Scientist: The binder covers a patch of bacterial nucleoside 2-deoxyribosyltransferase where several loops meet short stretches of helix, mixing hydrophobic side chains, exposed backbone and acidic groups.

The target sequence is: MTYIEALTEFDGPGSSVFLAGGISGTFDWQADVIARLADLPLAILNPRRRNFPMDDPSAAHAQIAWEFQHLQRATAVLFWFPPETLCPIALYELGGRAQIREQPLFVGTHPDYARKLDVEVQLKLARPEVAVVSTTEALAGQVRAWIAGWLKPQE

The starting binder is: QKLTSEEVAEIKEELAEELLSGNLSLKEFVDEFFDLSRQYLKENPPGSAARARAYEELQENAIRIRRKIKKGLGDSKKGKAFEANFWYQARYFF

Backbone model:
């Protein structure tokens, strides 16, 4: 596994997965997913920077631009919706990525996510091949099966 | 011991005063501000009536504290960084 953070450009060969979604204060879902995929030959694109430069007034703009570019460049996008918050920017991003039918999507919602029904109904209509799962374990399992090639590529 | 919404607001006012007096960096302020918000939400779990009130109180508090800091920092480099980066970090809530 190759780990890439914002604002590092990803230009390597091979499969990549962009980790979309919010940050939960109670469960570090990104660390859980990363740990479950650590043995795979893929790049993880994480928009969260360990040392975000809070004193730089241009930092948010640069970060948002990097996220825009790498959501498009990634081989696949993975979304996790936690139960603690609405994560409105993740919903915004999912709306756009669902319309790009050739880009594989992996989508998980905790059972208590407030907008779970919206996510499930809209994805069923826009991307019926995407199975929405309810745990980060199942979500990472979908990525593993995709890399191993024993599931059909999601179109 | 659970914090009340009043205690959360008081701690955030203190964090804001520490930032404005130069005793906290922007990074320290933002990290502590949102860590406290997340802890308060954890203590008021999903599916409870208290959860809806907790979320509303956190939003109102964030708007008030943001106004105070913006007034104190003005159009300085630090003020511009606060405005852009506090809202970027708030993406879970607003």
């Amino acid at each position: 596994m190759t780990y890439i953070e914002a604002l590092t450009e990803f230009d390597g060969p091979g499969s990549s997965v962009f980790l979309a979604g919010g940050i939960s204060g109670t469960f570090d879902w990104q660390a859980d997913v990363i740990a479950r995929l650590a043995d795979l030959p893929l790049a993880i694109l994480n928009p969260r920077r360990r040392n975000f430069p809070m004193d730089d007034p241009s930092a948010a703009h640069a970060q948002i631009a990097w996220e825009f570019q790498h959501l498009q460049r990634a081989t696949a996008v993975l979304f996790w919706f936690p139960p603690e918050t609405l994560c409105p920017i993740a919903l915004y991003e999912l709306g756009g990525r669902a319309q790009i039918r050739e880009q594989p999507l992996f989508v998980g919602t905790h059972p208590d996510y407030a907008r779970k029904l919206d996510v499930e109904v809209q994805l069923k209509l826009a991307r019926p091949e995407v199975a929405v799962v309810s745990t980060t374990e199942a979500l990472a399992g979908q990525v593993r099966a995709w890399i191993a090639g024993w599931l059909k590529p999601q179109e | 011991q659970k914090l009340t919404s009043e205690e959360v607001a008081e701690i955030k006012e203190e964090l804001a005063e520490e930032l404005l007096s130069g005793n906290l960096s922007l990074k320290e302020f933002v990290d502590e501000f949102f860590d406290l918000s997340r802890q308060y939400l954890k203590e008021n779990p999903p599916g409870s009536a208290a959860r809806a009130r907790a979320y509303e109180e956190l939003q109102e508090n964030a708007i008030r504290i943001r106004r105070k800091i913006k007034k104190g920092l003005g159009d300085s480099k630090k003020g511009k960084a606060f405005e852009a980066n506090f809202w970027y970090q708030a993406r879970y809530f607003f």

Colleague: Every structure and binding outcome we discuss comes from a prediction model, not from measurement.

Scientist: The first design changes the binder's proline 46 to lysine, lysine 80 to leucine, alanine 81 to leucine and asparagine 85 to aspartate. What do the original residues touch?

Colleague: Pro46 meets the target's Asp112, Lys80 grazes Pro57, and Ala81 rests against Asp55 and Pro57. Asn85 touches Phe52 and hydrogen-bonds to the backbone of Met54, Asp56 and Ala60. The design ranks far worse, with no reliable placement. Aspartate cannot donate hydrogen bonds as asparagine does, but any of the edits could contribute.

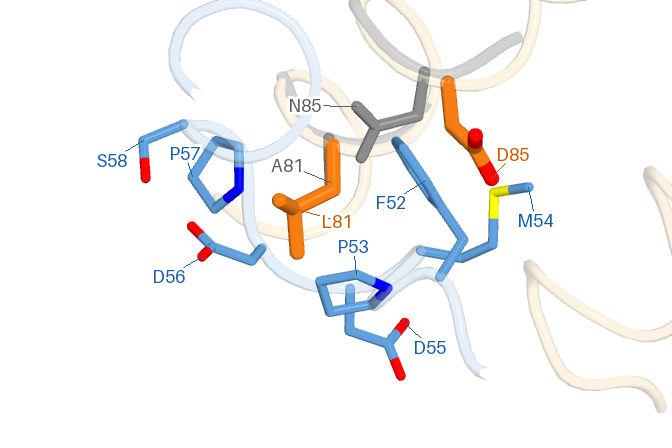
Asparagine 85 to aspartate and alanine 81 to leucine, overlaid on the earlier pose, with old side chains gray, new ones orange and target residues Phe52 to Ser58 blue. Only one of the repeated predictions is pictured each time, with dashes for its possible hydrogen bonds; the text goes by what most predictions agree on, which may be fewer bonds.

Scientist: What about lysine 27 to isoleucine with tyrosine 88 to isoleucine?

Colleague: Lys27 touches the target's Met54. Tyr88 lies against Phe52, Ala60 and Ile64, and hydrogen-bonds to Gln63 and Glu67. Predicted affinity falls. Ile27 still reaches Met54, while Ile88 keeps only the hydrophobic neighbors, so the missing tyrosine hydroxyl is a likely cause.

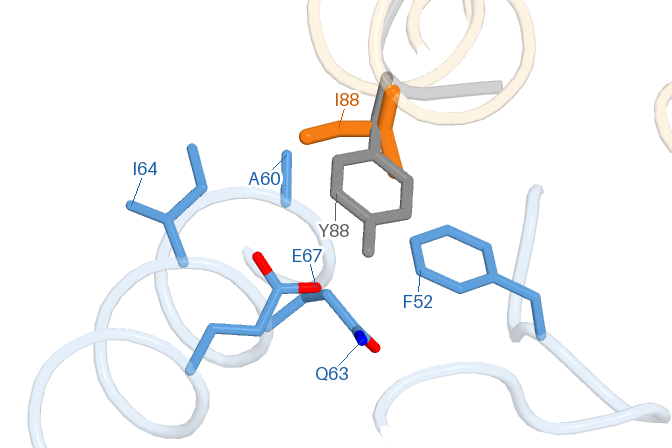
Tyrosine 88 to isoleucine beside the target's Phe52, Ala60, Gln63, Ile64 and Glu67.

Scientist: And arginine 38 to alanine with glutamine 89 to arginine?

Colleague: Arg38 contacts the target's Gly25, and Gln89 its Met54. The pair is predicted to be neutral. Both contacts survive, and Arg89 adds hydrogen bonding to Ser24, perhaps repaying only the cost of shedding water.

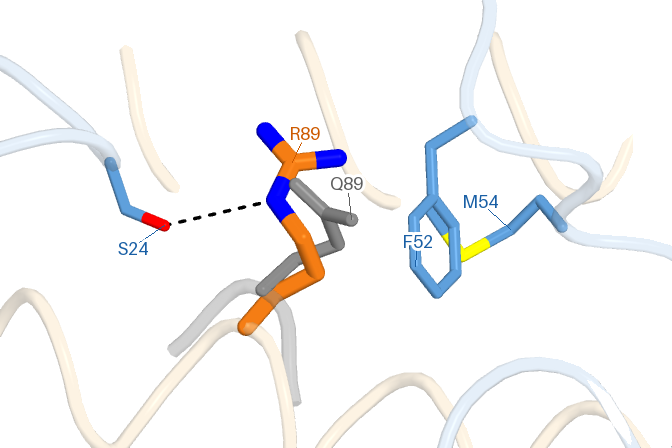
Glutamine 89 to arginine near the target's Ser24, Phe52 and Met54.

Scientist: Suppose we change arginine 38 to leucine and phenylalanine 93 to asparagine.

Colleague: Arg38 again starts at the target's Gly25, and Phe93 leans on Thr85. The ranking hardly moves. Leu38 only brushes the target, while Asn93 hydrogen-bonds to Ser24, possibly offsetting the lost ring contact.

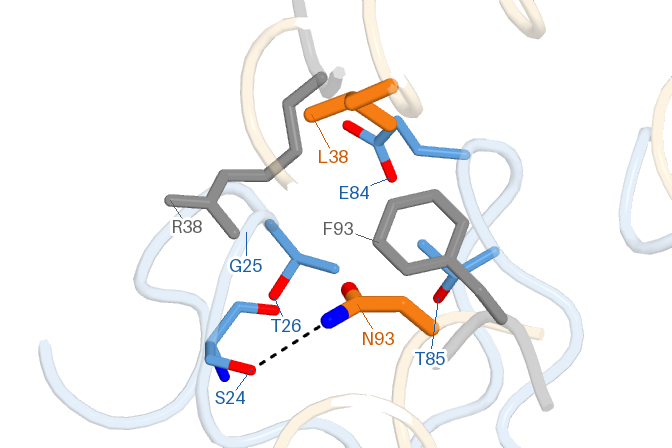
Arginine 38 to leucine and phenylalanine 93 to asparagine near the target's Ser24, Gly25 and Thr85.

Scientist: How does asparagine 85 to aspartate fare alongside phenylalanine 94 to valine?

Colleague: Asn85 bonds to the target's backbone around Met54, whereas Phe94 just skims Pro88. This is predicted to be strongly deleterious, and no dependable pose emerges. Both designs with Asp85 lose their placement, suggesting that a negative charge is unwelcome in this acidic loop, though the edit never appears alone.

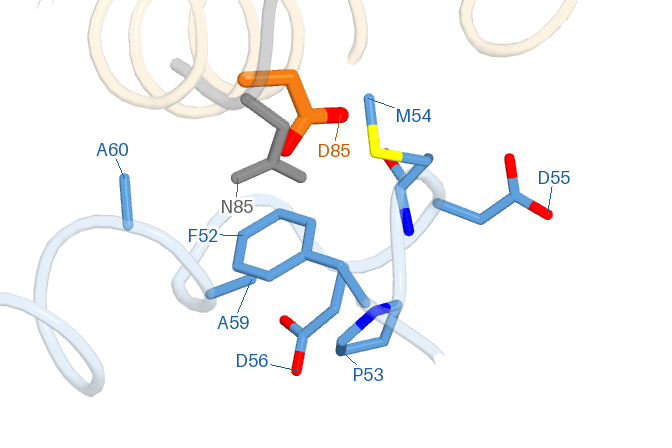
Asparagine 85 to aspartate beside the target's Phe52, Met54, Asp56 and Ala60.

Scientist: Next comes alanine 81 to lysine with tyrosine 92 to proline.

Colleague: Ala81 sits by the target's Asp55 and Pro57, and Tyr92 covers Gly22 and Ile23. The design ranks far worse, and its position on the target is uncertain. Proline may distort the binder's fourth helix, and lysine may crowd a spot suited to alanine.

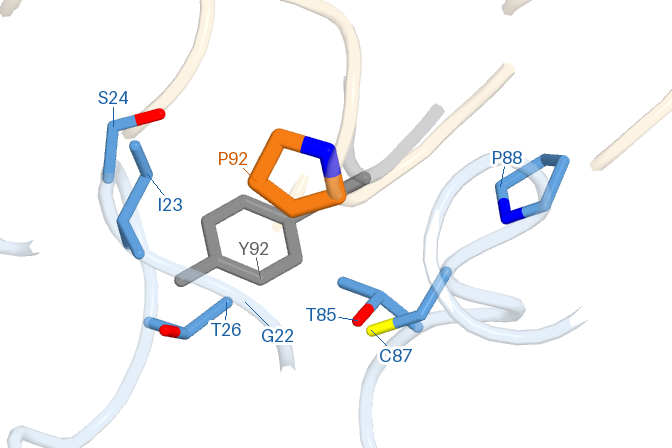
Tyrosine 92 to proline near the target's Gly22, Ile23 and Cys87.

Scientist: What happens with aspartate 75 to asparagine and tyrosine 92 to lysine?

Colleague: Asp75, in a binder loop, has no lasting target contact, while Tyr92 lies over the target's Gly22 and Ile23. This ranks worse. Asn75 stays clear, and Lys92 trades those contacts for a salt bridge with Glu67. The charge pair apparently cannot replace a ring's broad surface.

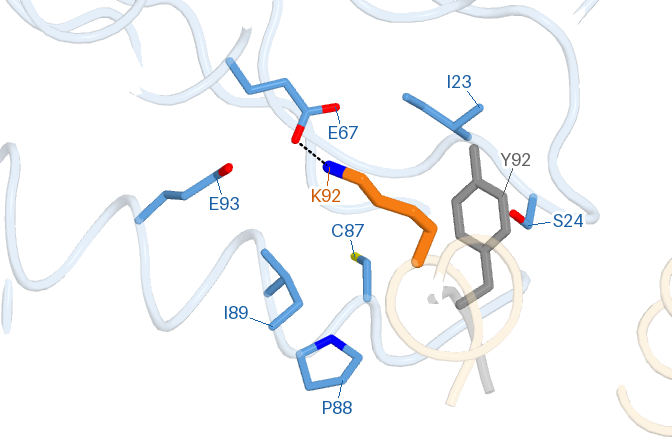
Tyrosine 92 to lysine near the target's Ile23, Glu67 and Ile89.

Scientist: And glutamate 60 to lysine with glutamine 89 to phenylalanine?

Colleague: Glu60 is away from the interface, and Gln89 touches the target's Met54. Predicted affinity rises, and this becomes the working design. Phe89 gathers Ile23, Phe52 and Met54 around its ring. Burying that hydrophobic patch probably explains the gain, although Lys60 could act indirectly without touching the target.

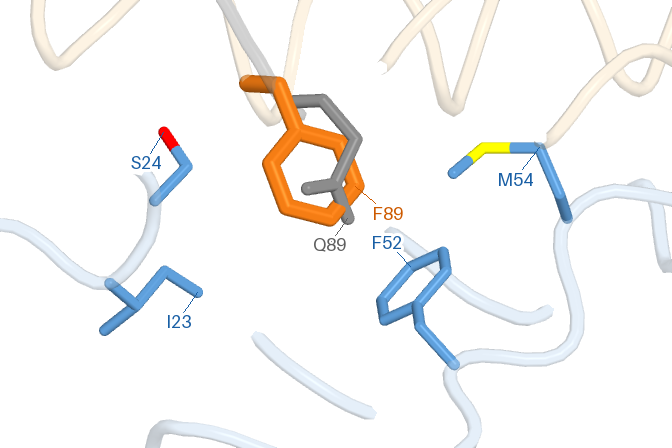
Glutamine 89 to phenylalanine among the target's Ile23, Ser24, Phe52 and Met54.

Scientist: Now take arginine 38 to alanine, tyrosine 40 to alanine, lysine 80 to glutamate and tyrosine 92 to phenylalanine.

Colleague: In the working design, Arg38 touches the target's Gly25 and Glu84, Tyr40 makes no consistent contact, and Lys80 meets Pro57. Tyr92 lies between the Gly21 to Ile23 stretch and Cys87 and Ile89, with backbone bonds to Thr85 and Cys87.

The combination ranks better, and all four edits carry forward. Ala38 keeps Gly25, Glu80 keeps Pro57, and Phe92 settles against Ile23, Ser24, Cys87 and Ile89. The binder's Phe34 and the backbone of Phe89 also engage Ser24. Removing the hydroxyl may seat the ring better in a largely nonpolar site, but no edit is isolated.

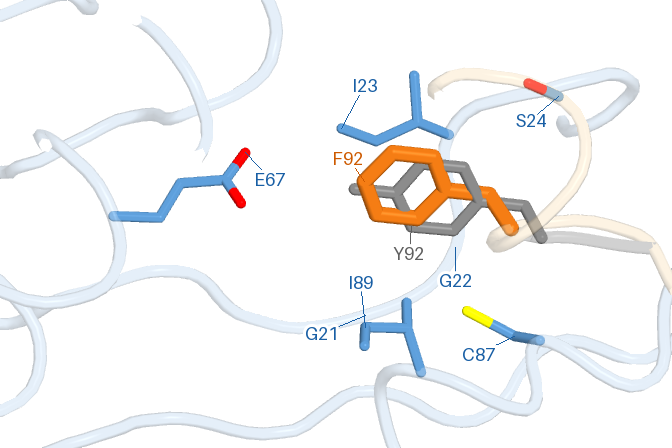
Tyrosine 92 to phenylalanine among the target's Ile23, Ser24, Cys87 and Ile89.

Scientist: What of tyrosine 55 to phenylalanine with isoleucine 69 to valine?

Colleague: Tyr55 rests on the target's Leu86, and Ile69 is off the interface. The pair is predicted to be beneficial and joins the working design. Phe55 could suit leucine by being less polar, but the contacts are unchanged and do not explain the gain.

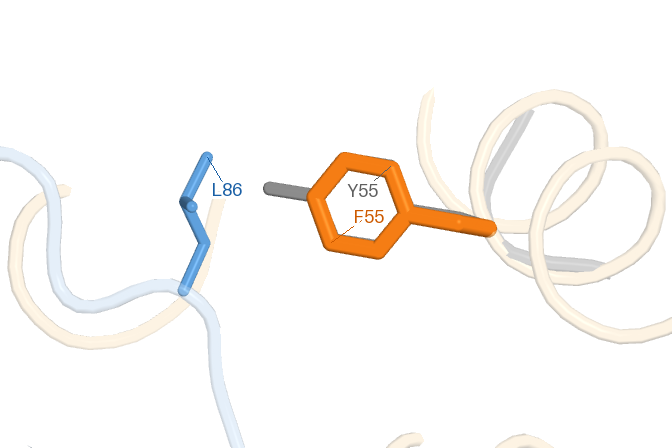
Tyrosine 55 to phenylalanine beside the target's Leu86.

Scientist: Then arginine 51 to tyrosine and phenylalanine 94 to asparagine?

Colleague: Arg51 hydrogen-bonds to the backbone of the target's Pro83, and Phe94 lightly touches Leu86 and Pro88. Predicted affinity falls sharply. Tyr51 loses hold of the target, and Asn94 makes only glancing contacts. The binder's Tyr88 also leaves Glu67 as a packing partner, and Arg91 loses a backbone bond to Ile89, so either edit may have shifted the interface.

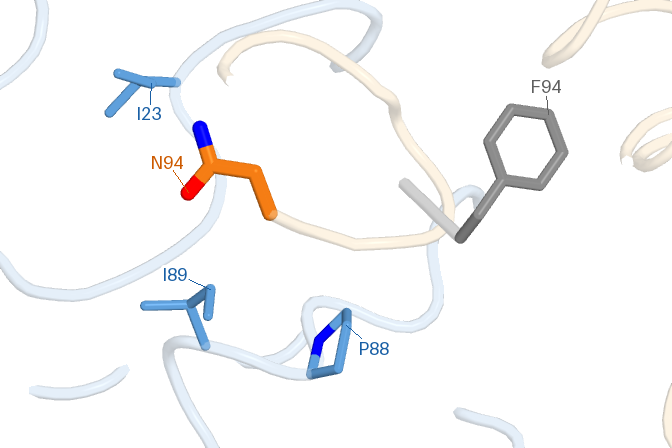
Phenylalanine 94 to asparagine near the target's Ile23, Pro88 and Ile89, with the old binder overlaid on the new pose.

Scientist: How about lysine 77 to alanine with phenylalanine 93 to isoleucine?

Colleague: Lys77 lies against the target's Pro57. Phe93 now spans Ser24 and Thr85, with a backbone bond to Leu86. The design ranks far worse. Ala77 no longer reaches Pro57, and Ile93 retains only Thr85. Either loss could matter. Asparagine was tolerated at 93 earlier, but Phe93 had fewer contacts to lose then.

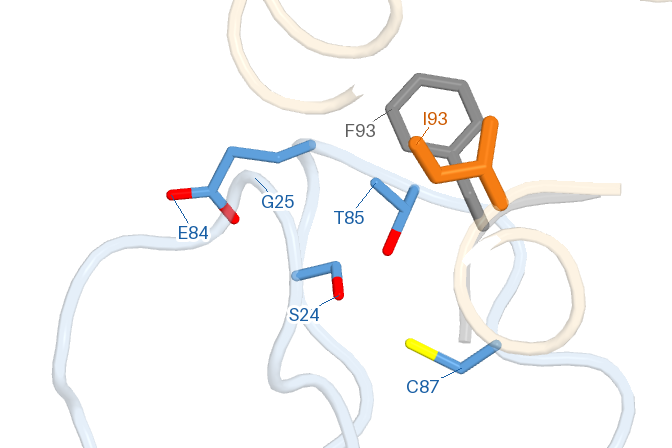
Phenylalanine 93 to isoleucine near the target's Ser24, Thr85 and Cys87.

Scientist: Consider phenylalanine 92 to tyrosine together with phenylalanine 93 to tyrosine.

Colleague: Both rings touch the target's Ser24, with Phe92 also against Ile23, Cys87 and Ile89, and Phe93 against Thr85. The change is predicted to be strongly deleterious. Neither tyrosine keeps Ser24, and the binder's Phe34 and Phe89 lose it too. The added hydroxyls seem to unsettle the fit along that loop.

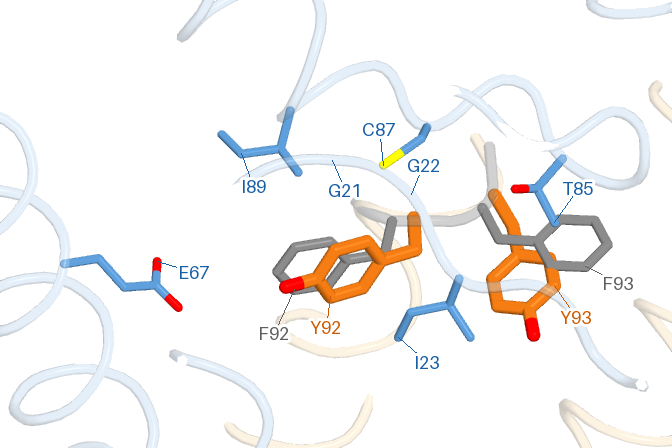
Phenylalanines 92 and 93 to tyrosine near the target's Gly22, Ile23, Thr85 and Cys87.

Scientist: And valine 30 to tyrosine, lysine 78 to tyrosine, glutamate 80 to histidine and tyrosine 88 to arginine?

Colleague: Val30 touches the target's Met54, Lys78 grazes Asp55, and Glu80 meets Pro57. Tyr88 links Phe52 to the helix bearing Gln63 and Glu67. This ranks far worse, with no trustworthy binding arrangement. Arginine may match the site at 88 poorly, and Tyr30 may crowd Met54, but the effects cannot be separated.

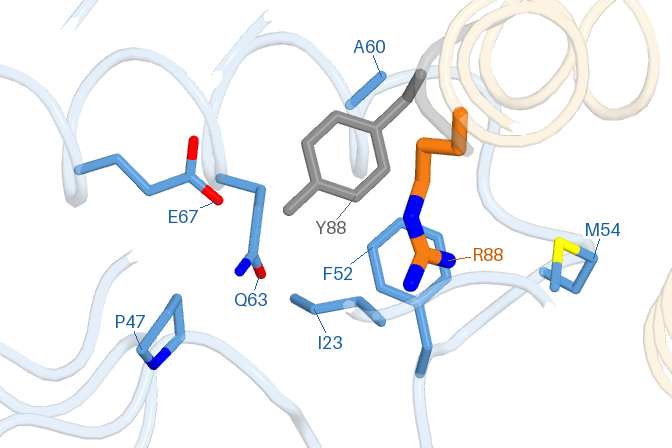
Tyrosine 88 to arginine, overlaid on the earlier pose near the target's Phe52, Gln63 and Glu67.

Scientist: What about proline 46 to alanine with phenylalanine 93 to tyrosine?

Colleague: Pro46 contacts the target's Asp112, and Phe93 its Ser24, Thr85 and Leu86. Predicted affinity falls steeply. Ala46 keeps Asp112, but Tyr93 holds only Thr85, and the binder's Phe34, Ala38 and Phe89 lose their contacts with Ser24 or Gly25. Both designs with Tyr93 loosen at this loop, making it the likelier cause.

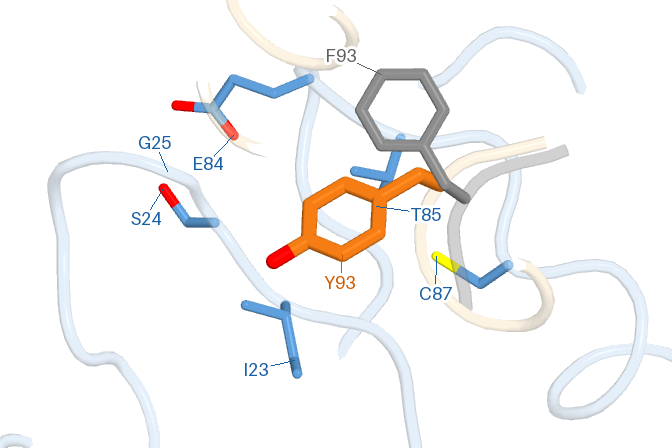
Phenylalanine 93 to tyrosine near the target's Ser24, Gly25 and Thr85.

Scientist: Which design ranks best overall?

Colleague: The one carrying Ala38, Ala40, Phe55, Lys60, Val69, Glu80, Phe89 and Phe92. It ranks far better than the start, with a confidently predicted interface.

Its sequence is: QKLTSEEVAEIKEELAEELLSGNLSLKEFVDEFFDLSAQALKENPPGSAARARAFEELQKNAIRIRRKVKKGLGDSKKGEAFEANFWYFARFFF

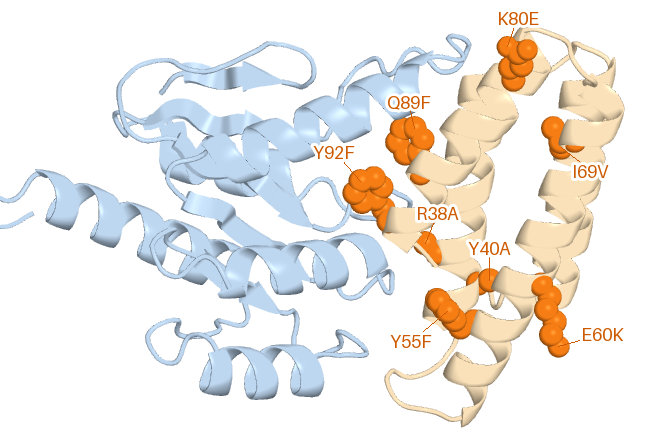
The final complex, with the target pale blue, the binder pale orange and side chains that differ from the start as orange spheres.

Scientist: So what does this target want from a binder?

Colleague: The predictions favor an interface carried mainly by the fourth helix, although edits always come in groups, so individual roles are inferred. Position 85 suits a neutral hydrogen-bond donor facing the target's backbone. Position 88 suits tyrosine, whose ring meets Phe52 and whose hydroxyl can reach Gln63 and Glu67. Phenylalanine at 89 covers Ile23, Phe52 and Met54, and phenylalanines at 92 and 93 fit between Ser24 and the Thr85 to Ile89 stretch.

Around that core, the favored design keeps a small Ala81, Lys77 against Pro57, Arg91 paired with Glu67, Arg51 bonded to Pro83 and Phe55 on Leu86. The predictions argue against aspartate at 85, bulk at 81, replacing Tyr88, proline or lysine at 92, and isoleucine or tyrosine at 93. Added polar contacts bring no clear gain here, while well-placed nonpolar rings accompany each predicted improvement.